Client: A methionine near the end of a helix sits in the middle of this site, on a J domain-containing protein from Myxococcota. The binder is an antibody Fv.

Target: MSYREARELARLRHELRQRLLSSHGDGAQAVLARFRQAAEVHSSTSPELRGEYERWKLRFELLMNAPRPN

Starting design: VH: EVQLVESGGGLVQPGGSLRLSCAASGFTFSKYVMSWVRQAPGKGPEWVANISPDGDSTHYVDSVKGRFTISRDNAKNSLYLQMNSLRAEDTAVYYCARGMGKSVNLHYWGQGTLVTVSS VL: DIQMTQSPSSLSASVGDRVTVTCRASEFINYQLNWYQQKPGKAPKVLIYAAFLLKSGVPSRFSGSGSGTDFTLTISSLQPEDFATYYCQQFYYYPSTFGQGTKLEIK

This is the structural model for those sequences.
């Protein structure tokens, strides 16, 4: 993994934290998709990224879990 | 394998009562939100009610409030719908449904049981 | 209550076509929308949850997109087994509500 690619992963992690902790998942789809793509590209050299993607995805799913009162 | 099997449907006159049951297997029943969804002939589905894992929280669509009661028996892995003061518009196939995890999403559905309310 | 409006109400398409079905919510529902497929005599089956997440075991030709009020289900290359009625459902507010459905017929 190049220095530039490692920097991009760090940026995606930061953005995921903001979207999932501060914004109720707003705009998370694109960032999740980019993280998933990075995990696929680096699957042989950094297999742990798939597990990390699944944990981010689970956090998003939990935010989308329950209806609000009317 | 998640299985949900509804029973207790049938023909009933307006103003009558009916109790639906749903037998659950293949998962830890007491960990999940459970739901009833109905579908009138030729129409789309309508969410009816749900119940929290411990049974303490329930929600209903307005058209059934005061007439229908959702309940569960976690020891028997069973979900129930008590339907009172039935009306013709309650005629539908009634489905038992479960979410993914503790989600209220409807990821697993039973085969349904038909309720017909007619004179 | 949040009204879900699907478009079109029905369509016919050929095997291999790209098909798009839309769903519009009367209010903001974020990503809290599912897509279902229902074949005659069967219970609905979830295809897409959280607007864009594919349920395990569902073919990759199905995809979902959108957030807020406007949502799309796409079938990239229609297959004969895709003949069905498709429903969207919001679960952002109680009561949860479904769209009226889109009936897909294959020639």
């Amino acid at each position: 993994m190049s220095y530039r690619e490692a920097r991009e992963l760090a940026r995606l992690r930061h953005e995921l934290r903001q979207r999932l902790l501060s914004s109720h998942g707003d705009g998370a789809q694109a960032v999740l998709a980019r993280f998933r793509q990075a995990a696929e590209v680096h699957s042989s050299t950094s297999p742990e990224l798939r597990g990390e993607y699944e944990r981010w995805k689970l956090r998003f799913e939990l935010l989308m879990n329950a209806p609000r009162p009317n | 394998e998640v299985q949900l099997v509804e029973s207790g449907g049938g023909l009933v006159q307006p103003g009558g009562s009916l109790r639906l049951s749903c037998a659950a297997s293949g998962f830890t029943f007491s960990k999940y939100v459970m739901s009833w969804v109905r579908q009138a002939p030729g129409k789309g589905p309508e969410w009816v009610a749900n119940i929290s894992p411990d049974g303490d929280s329930t929600h209903y669509v307005d058209s059934v409030k005061g007439r229908f009661t959702i309940s569960r028996d976690n020891a028997k892995n069973s979900l129930y719908l008590q339907m009172n003061s039935l009306r013709a518009e309650d005629t539908a196939v009634y489905y038992c449904a479960r979410g993914m995890g503790k989600s209220v999403n409807l990821h697993y559905w039973g085969q349904g049981t038909l309720v017909t309310v007619s004179s | 209550d949040i009204q879900m409006t699907q478009s079109p109400s029905s369509l016919s398409a050929s095997v291999g076509d790209r098909v798009t079905v839309t769903c519009r919510a009367s209010e903001f529902i974020n990503y809290q929308l599912n897509w279902y497929q229902q074949k005659p005599g069967k219970a609905p089956k979830v295809l897409i949850y959280a607007a864009f997440l594919l349920k395990s075991g569902v073919p990759s030709r199905f995809s979902g997109s959108g957030s807020g009020t406007d949502f799309t289900l796409t079938i990239s290359s229609l297959q004969p087994e895709d003949f069905a009625t498709y429903y969207c459902q919001q679960f952002y507010y109680y009561p949860s509500t479904f769209g009226q459905g889109t009936k897909l017929e294959i020639k």

What surrounds that methionine?

Consultant: Target M64 lies against light-chain N30, Y31 and Q32, numbering sequentially along each chain. The third loop of each chain meets the stretch that follows, target N65 to N70. All structures and binding effects here are computed, not measured.

Client: What would you expect from light-chain Q32→R and F52→Y?

Consultant: Expect weaker binding. Q32 touches target M64 and hydrogen-bonds to the A66 backbone, while F52 rests on target Q29 and F60. Arginine may be too long here, but the variant has no reliable pose to confirm that.

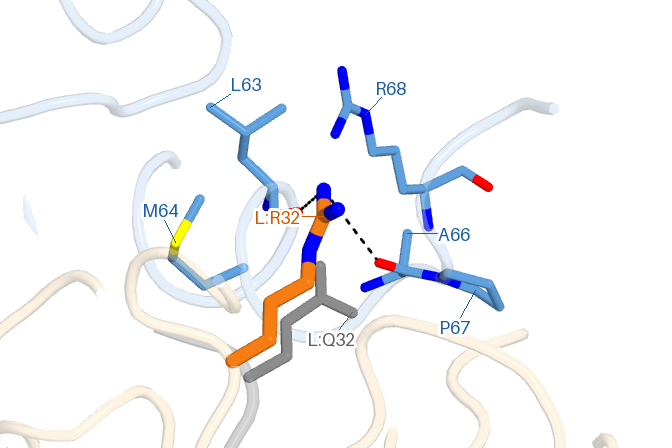
Light-chain Q32→R near target M64 and A66, with the old side chain gray, the new one orange and target residues blue. In every panel, a dashed line is a polar contact in that particular model; a bond that most other predictions lack is treated as absent in the text.

Client: Are heavy-chain S103→R and V104→H harmful or helpful?

Consultant: Harmful, by prediction. S103 packs against target N65; V104 shares a backbone hydrogen bond with that asparagine and touches target P67. Two larger side chains might crowd this close approach, though their placement is uncertain.

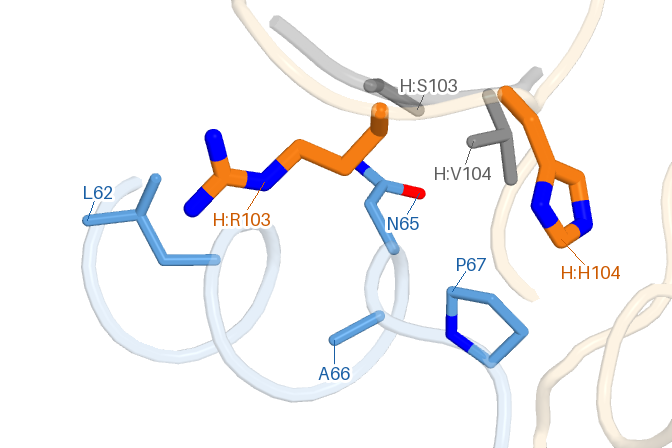
Heavy-chain S103→R and V104→H beside target N65 and P67.

Client: Do heavy-chain V104→R and light-chain F91→Q impair binding?

Consultant: Yes, predicted binding is impaired. F91 only grazes target M64, A66 and P67. The new contacts are unresolved, but both edits put polar groups where hydrophobic ones border that proline.

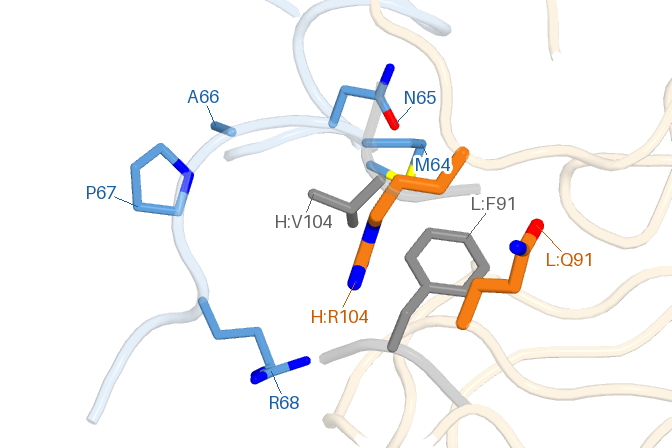
Heavy-chain V104→R and light-chain F91→Q around target M64 to R68.

Client: Are light-chain Y92→P and Y94→R likely to hurt the interaction?

Consultant: Yes, they are predicted to hurt it. Y92 pairs its backbone with target R68, and Y94 covers target P67. No dependable pose emerges; proline, rigid and lacking an amide hydrogen, could disturb that pairing.

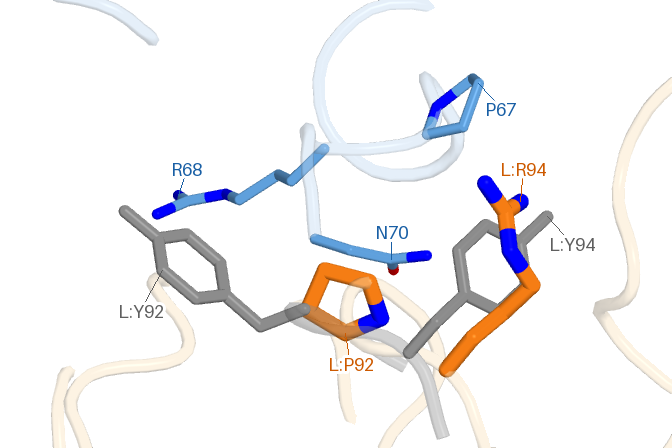
Light-chain Y92→P and Y94→R along target P67, R68 and N70.

Client: What should I expect with light-chain F28→Y and Y93→S?

Consultant: Expect stronger binding; this becomes the running best. Y28 brushes target D26, where phenylalanine has no lasting contact. S93 gives up tyrosine's packing on target R68 and just reaches P67. Such faint contacts don't explain the gain.

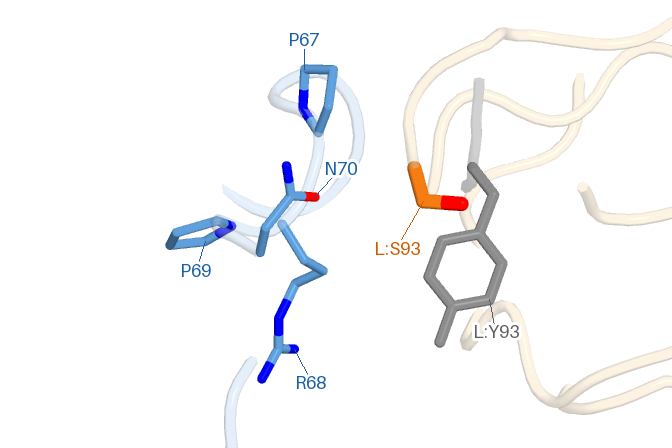
Light-chain Y93→S beside target P67 and R68.

Client: On that design, are light-chain N30→S and Q32→F helpful or harmful?

Consultant: Very harmful, in the prediction. N30 hydrogen-bonds to the backbone of target H24, and Q32 to those of target M64 and A66. The variant's position is unclear, but serine may fall short, and a phenyl ring cannot donate such bonds.

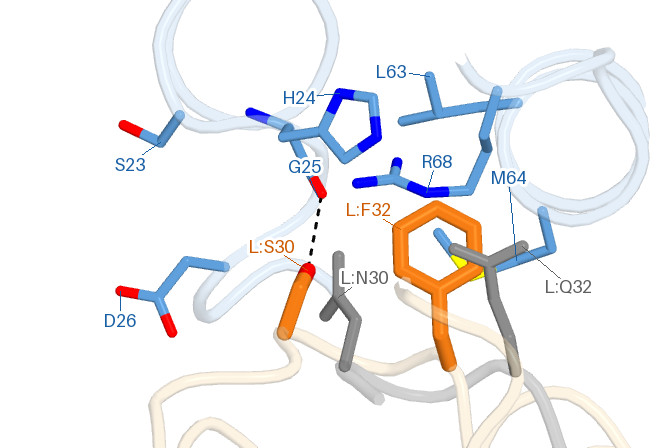
Light-chain N30→S and Q32→F near target H24 and M64.

Client: Do light-chain Y28→S and Y31→D impair binding?

Consultant: Yes, modelled binding weakens. Y28 only skims target D26, but Y31 spreads across target Q29, F60 and M64. A short, charged aspartate probably suits that largely hydrophobic patch poorly, although no firm pose shows it.

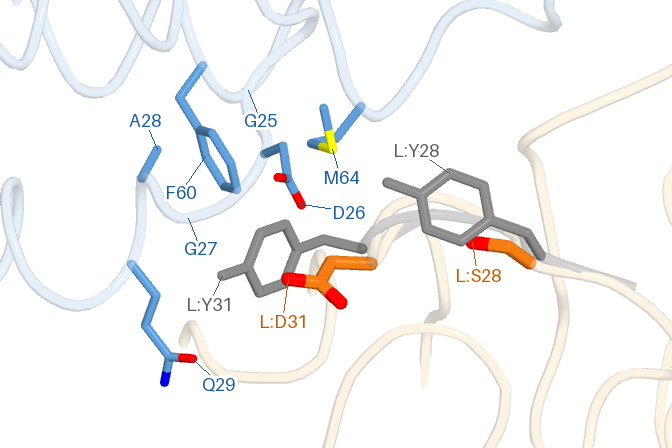
Light-chain Y28→S and Y31→D, overlaid on the earlier pose, near target D26, Q29, F60 and M64.

Client: Could light-chain N30→M and Y49→Q hurt the interaction?

Consultant: Yes, a large loss is predicted. Framework Y49 packs against target E61 and hydrogen-bonds to it. Glutamine may not reach, and methionine cannot reproduce N30's bond to target H24. Where either settles is unknown.

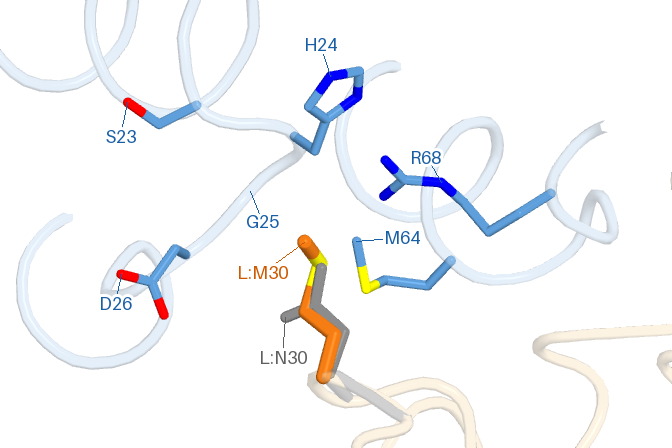
Light-chain N30→M, overlaid on the earlier pose, near target H24 and M64.

Client: What would light-chain Y49→W and F52→A do?

Consultant: Expect much weaker binding. Tryptophan lacks the hydroxyl that suits target E61, and alanine removes the ring lying on target Q29 and F60. Without a trustworthy structure, either could be responsible.

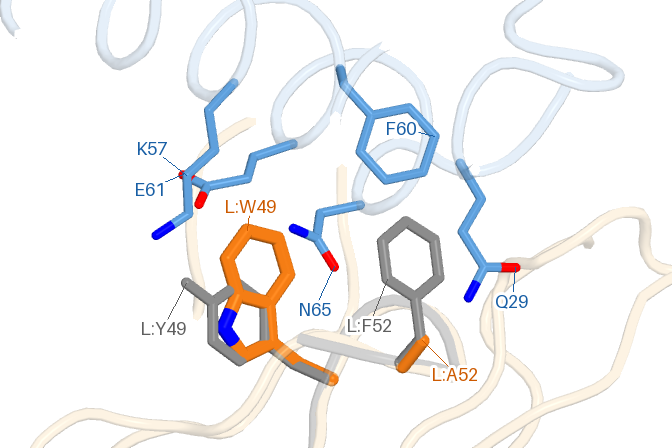
Light-chain Y49→W and F52→A, overlaid on the earlier pose, facing target Q29, F60 and E61.

Client: Do light-chain Y31→H and Y94→W help or harm the complex?

Consultant: They are predicted to harm it greatly. Histidine may cover target F60 and M64 less well than tyrosine, and tryptophan may be too bulky at target P67. Neither can be placed with confidence.

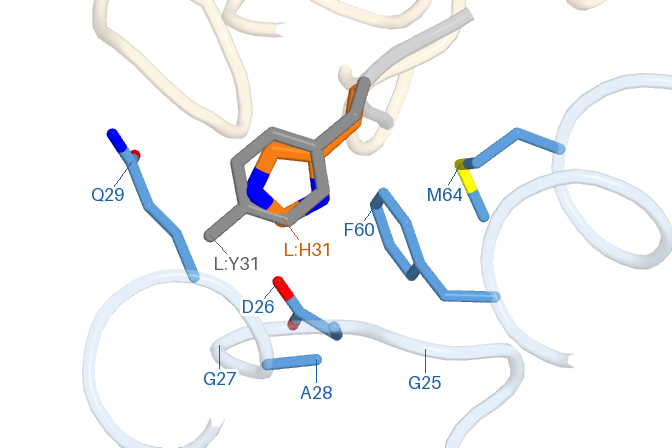
Light-chain Y31→H beside target Q29, F60 and M64.

Client: Is binding impaired by heavy-chain V104→P with light-chain F52→N?

Consultant: Yes, computed binding drops. The geometry is unsettled, but proline could disrupt V104's backbone bond to target N65, and asparagine offers target F60 no aromatic partner.

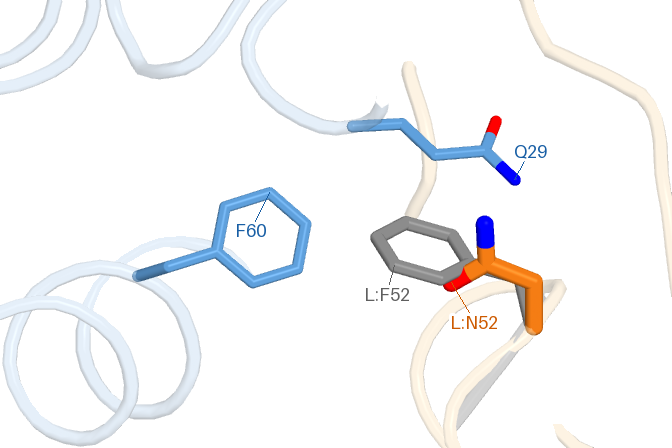
Light-chain F52→N, overlaid on the earlier pose, beside target Q29 and F60.

Client: Are light-chain Q32→L and S93→I likely to hurt?

Consultant: Yes, badly, the prediction says. Leucine cannot make Q32's hydrogen bonds to the target backbone at M64 and A66. S93 scarcely meets target P67, and with no clear pose, isoleucine's share is unknown.

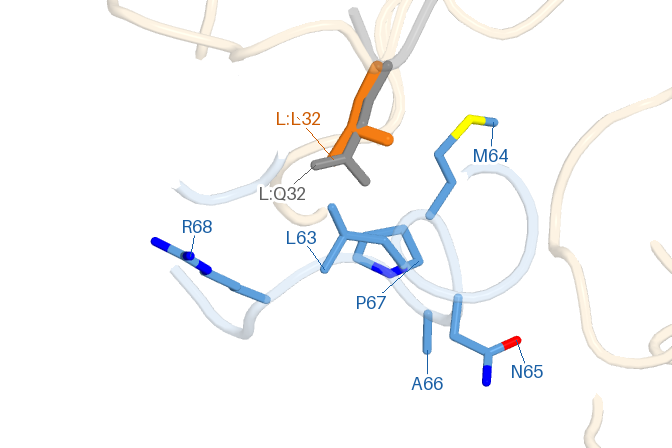
Light-chain Q32→L near target M64 and A66.

Client: What do you expect from light-chain Y28→L and L53→V?

Consultant: Expect far weaker binding. Y28's contact with target D26 is marginal, whereas L53 spans target K57, F60 and E61. The shorter valine may not reach across that helix face, though its contacts are undetermined.

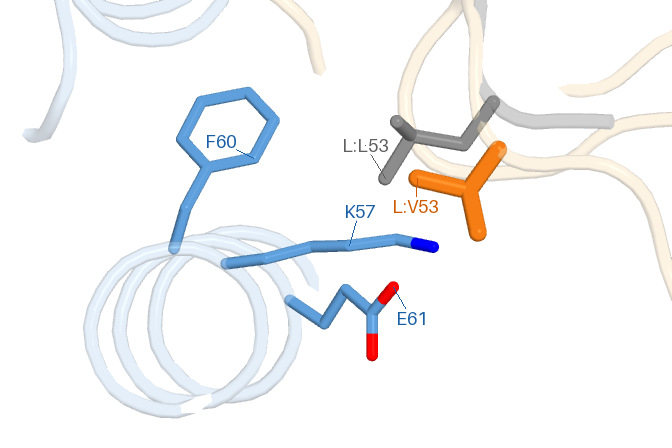
Light-chain L53→V facing target K57, F60 and E61.

Client: Is heavy-chain S103→Y with light-chain Y31→L harmful or helpful?

Consultant: Strongly harmful, as modelled. One edit puts a large ring beside target N65; the other takes one away from target Q29, F60 and M64. There is no reliable pose to tell their effects apart.

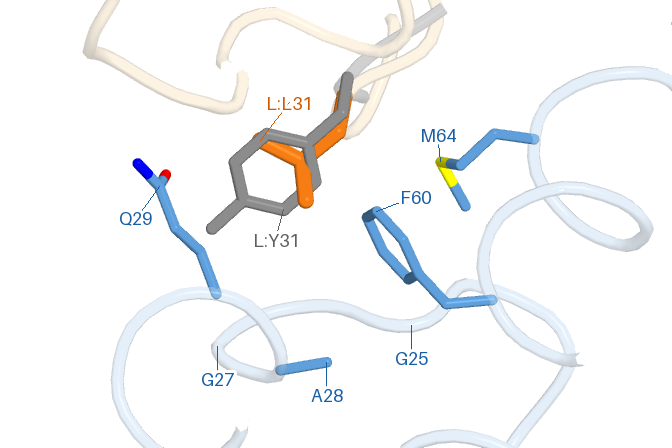
Light-chain Y31→L near target Q29, F60 and M64.

Client: Do light-chain Y31→F and S93→T impair binding?

Consultant: Yes, predicted binding falls sharply, and the arrangement becomes uncertain. Phenylalanine still offers a ring to target F60 and M64, so perhaps the tyrosine hydroxyl matters, or branched threonine fits poorly near target P67.

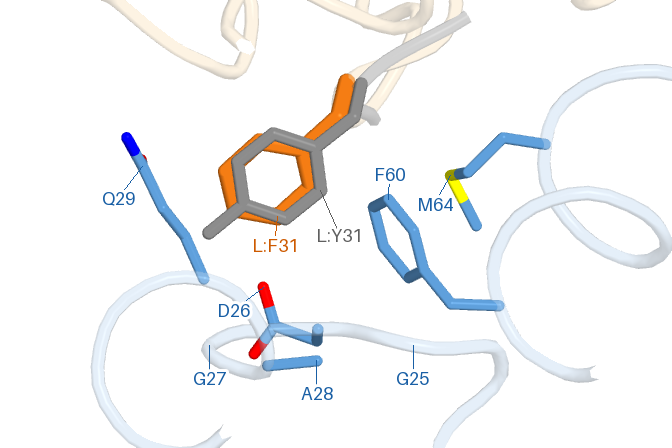
Light-chain Y31→F, overlaid on the earlier pose, near target Q29, F60 and M64.

Client: Would light-chain S93→K and Y94→F hurt the interaction?

Consultant: No, it is predicted to stay about the same, so the running best stands. F94 packs against target P67 as tyrosine does, suggesting the ring suffices. K93 finds no lasting partner, and heavy-chain V104 loses its backbone bond to target N65.

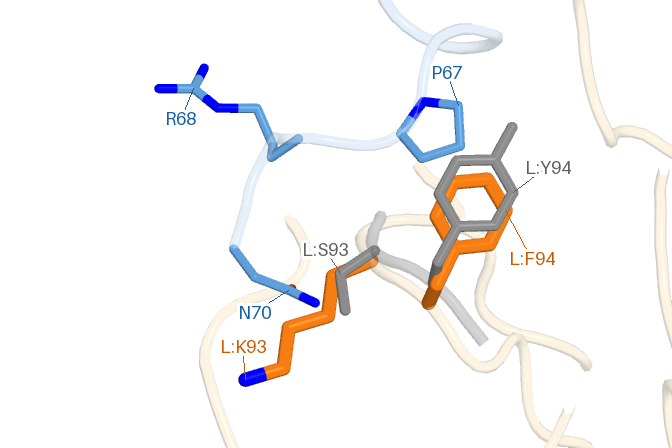
Light-chain S93→K and Y94→F along target P67, R68 and N70.

Client: What would you expect with light-chain N30→Y and Y92→R?

Consultant: Expect much stronger binding; both edits enter the running best. Y30 trades asparagine's backbone bond and contact with target M64 for packing against target H24 and D26. R92 keeps the backbone pairing and packing with target R68, despite their like charges, and hydrogen-bonds to target H24.

Nearby, light-chain E27 gains a salt bridge to target R68, which may offset the repulsion, and light-chain Y28 now packs against and hydrogen-bonds to target D26. Heavy-chain V104 loses its backbone bond to target N65. The broader hold on the target's H24–D26 loop plausibly explains the gain, but neither edit can be credited alone.

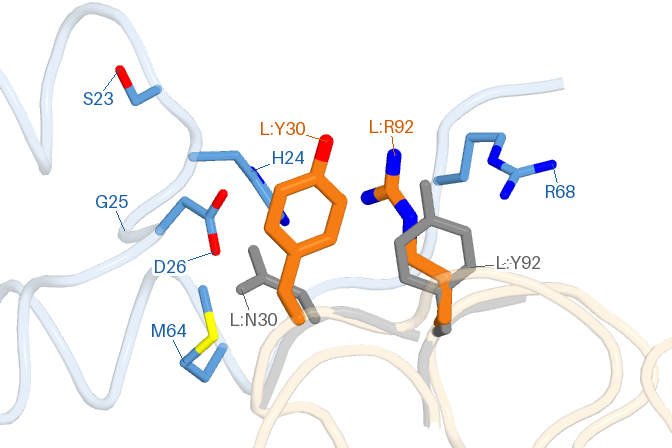
Light-chain N30→Y and Y92→R among target H24, D26, M64 and R68.

Client: Added to that, are heavy-chain S103→L and light-chain S96→T harmful or helpful?

Consultant: Helpful, by prediction, and both are kept. L103 gives up serine's hydrogen bond to target N65 but packs against target E61, L62 and N65. T96 reaches target P67, where serine makes no steady contact. Extra nonpolar coverage may be the reason.

Around them, heavy-chain V104 gains packing on target N65, and heavy-chain N105 now bonds to that residue through its backbone. Light-chain Y30 meets target M64, while light-chain Q32 loses its bond to target A66.

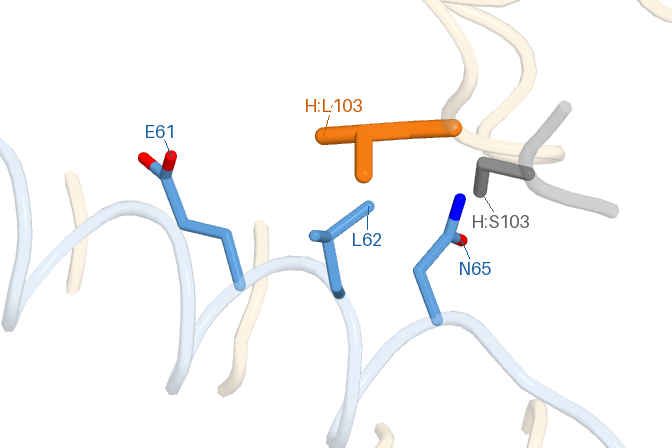
Heavy-chain S103→L beside target E61, L62 and N65.

Client: Which design is best overall?

Consultant: That one, with predicted binding far above the start. It carries heavy-chain S103→L and light-chain F28→Y, N30→Y, Y92→R, Y93→S and S96→T.

Final design: VH: EVQLVESGGGLVQPGGSLRLSCAASGFTFSKYVMSWVRQAPGKGPEWVANISPDGDSTHYVDSVKGRFTISRDNAKNSLYLQMNSLRAEDTAVYYCARGMGKLVNLHYWGQGTLVTVSS VL: DIQMTQSPSSLSASVGDRVTVTCRASEYIYYQLNWYQQKPGKAPKVLIYAAFLLKSGVPSRFSGSGSGTDFTLTISSLQPEDFATYYCQQFRSYPTTFGQGTKLEIK

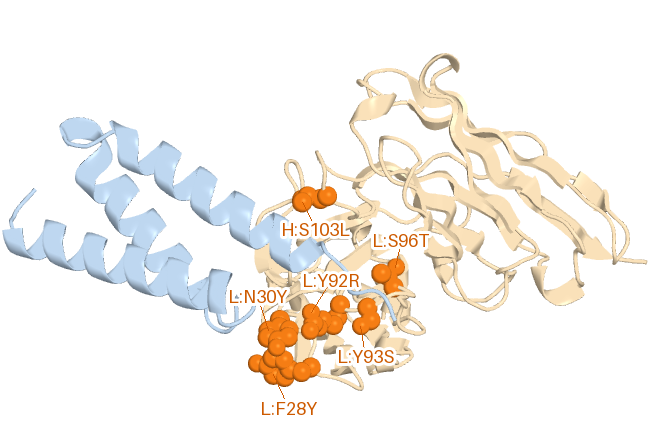
The whole final complex, with the target pale blue, the binder pale orange and side chains that differ from the start as orange spheres.

Client: So what does this target want from a binder?

Consultant: On the target's helix, the predictions favor aromatic and hydrophobic cover: light-chain Y31, F52 and L53 around F60, light-chain Y49 bonding to E61, and heavy-chain L103 reaching L62. Target M64 takes tyrosines at light-chain 30 and 31, plus a hydrogen-bond donor, light-chain Q32, for its backbone.

On the target's loops, they favor side chains that combine packing with polar groups: light-chain Y28, Y30 and R92 at H24 and D26. Target R68 takes backbone pairing and acidic light-chain E27, while target P67 takes a ring at light-chain 94, with light-chain T96 and heavy-chain V104 alongside.

They disfavor replacing light-chain Y31, Q32, Y49, F52 or L53, or heavy-chain V104. Every design that does so fares worse, though edits always come in pairs, so the blame on any single position remains an inference.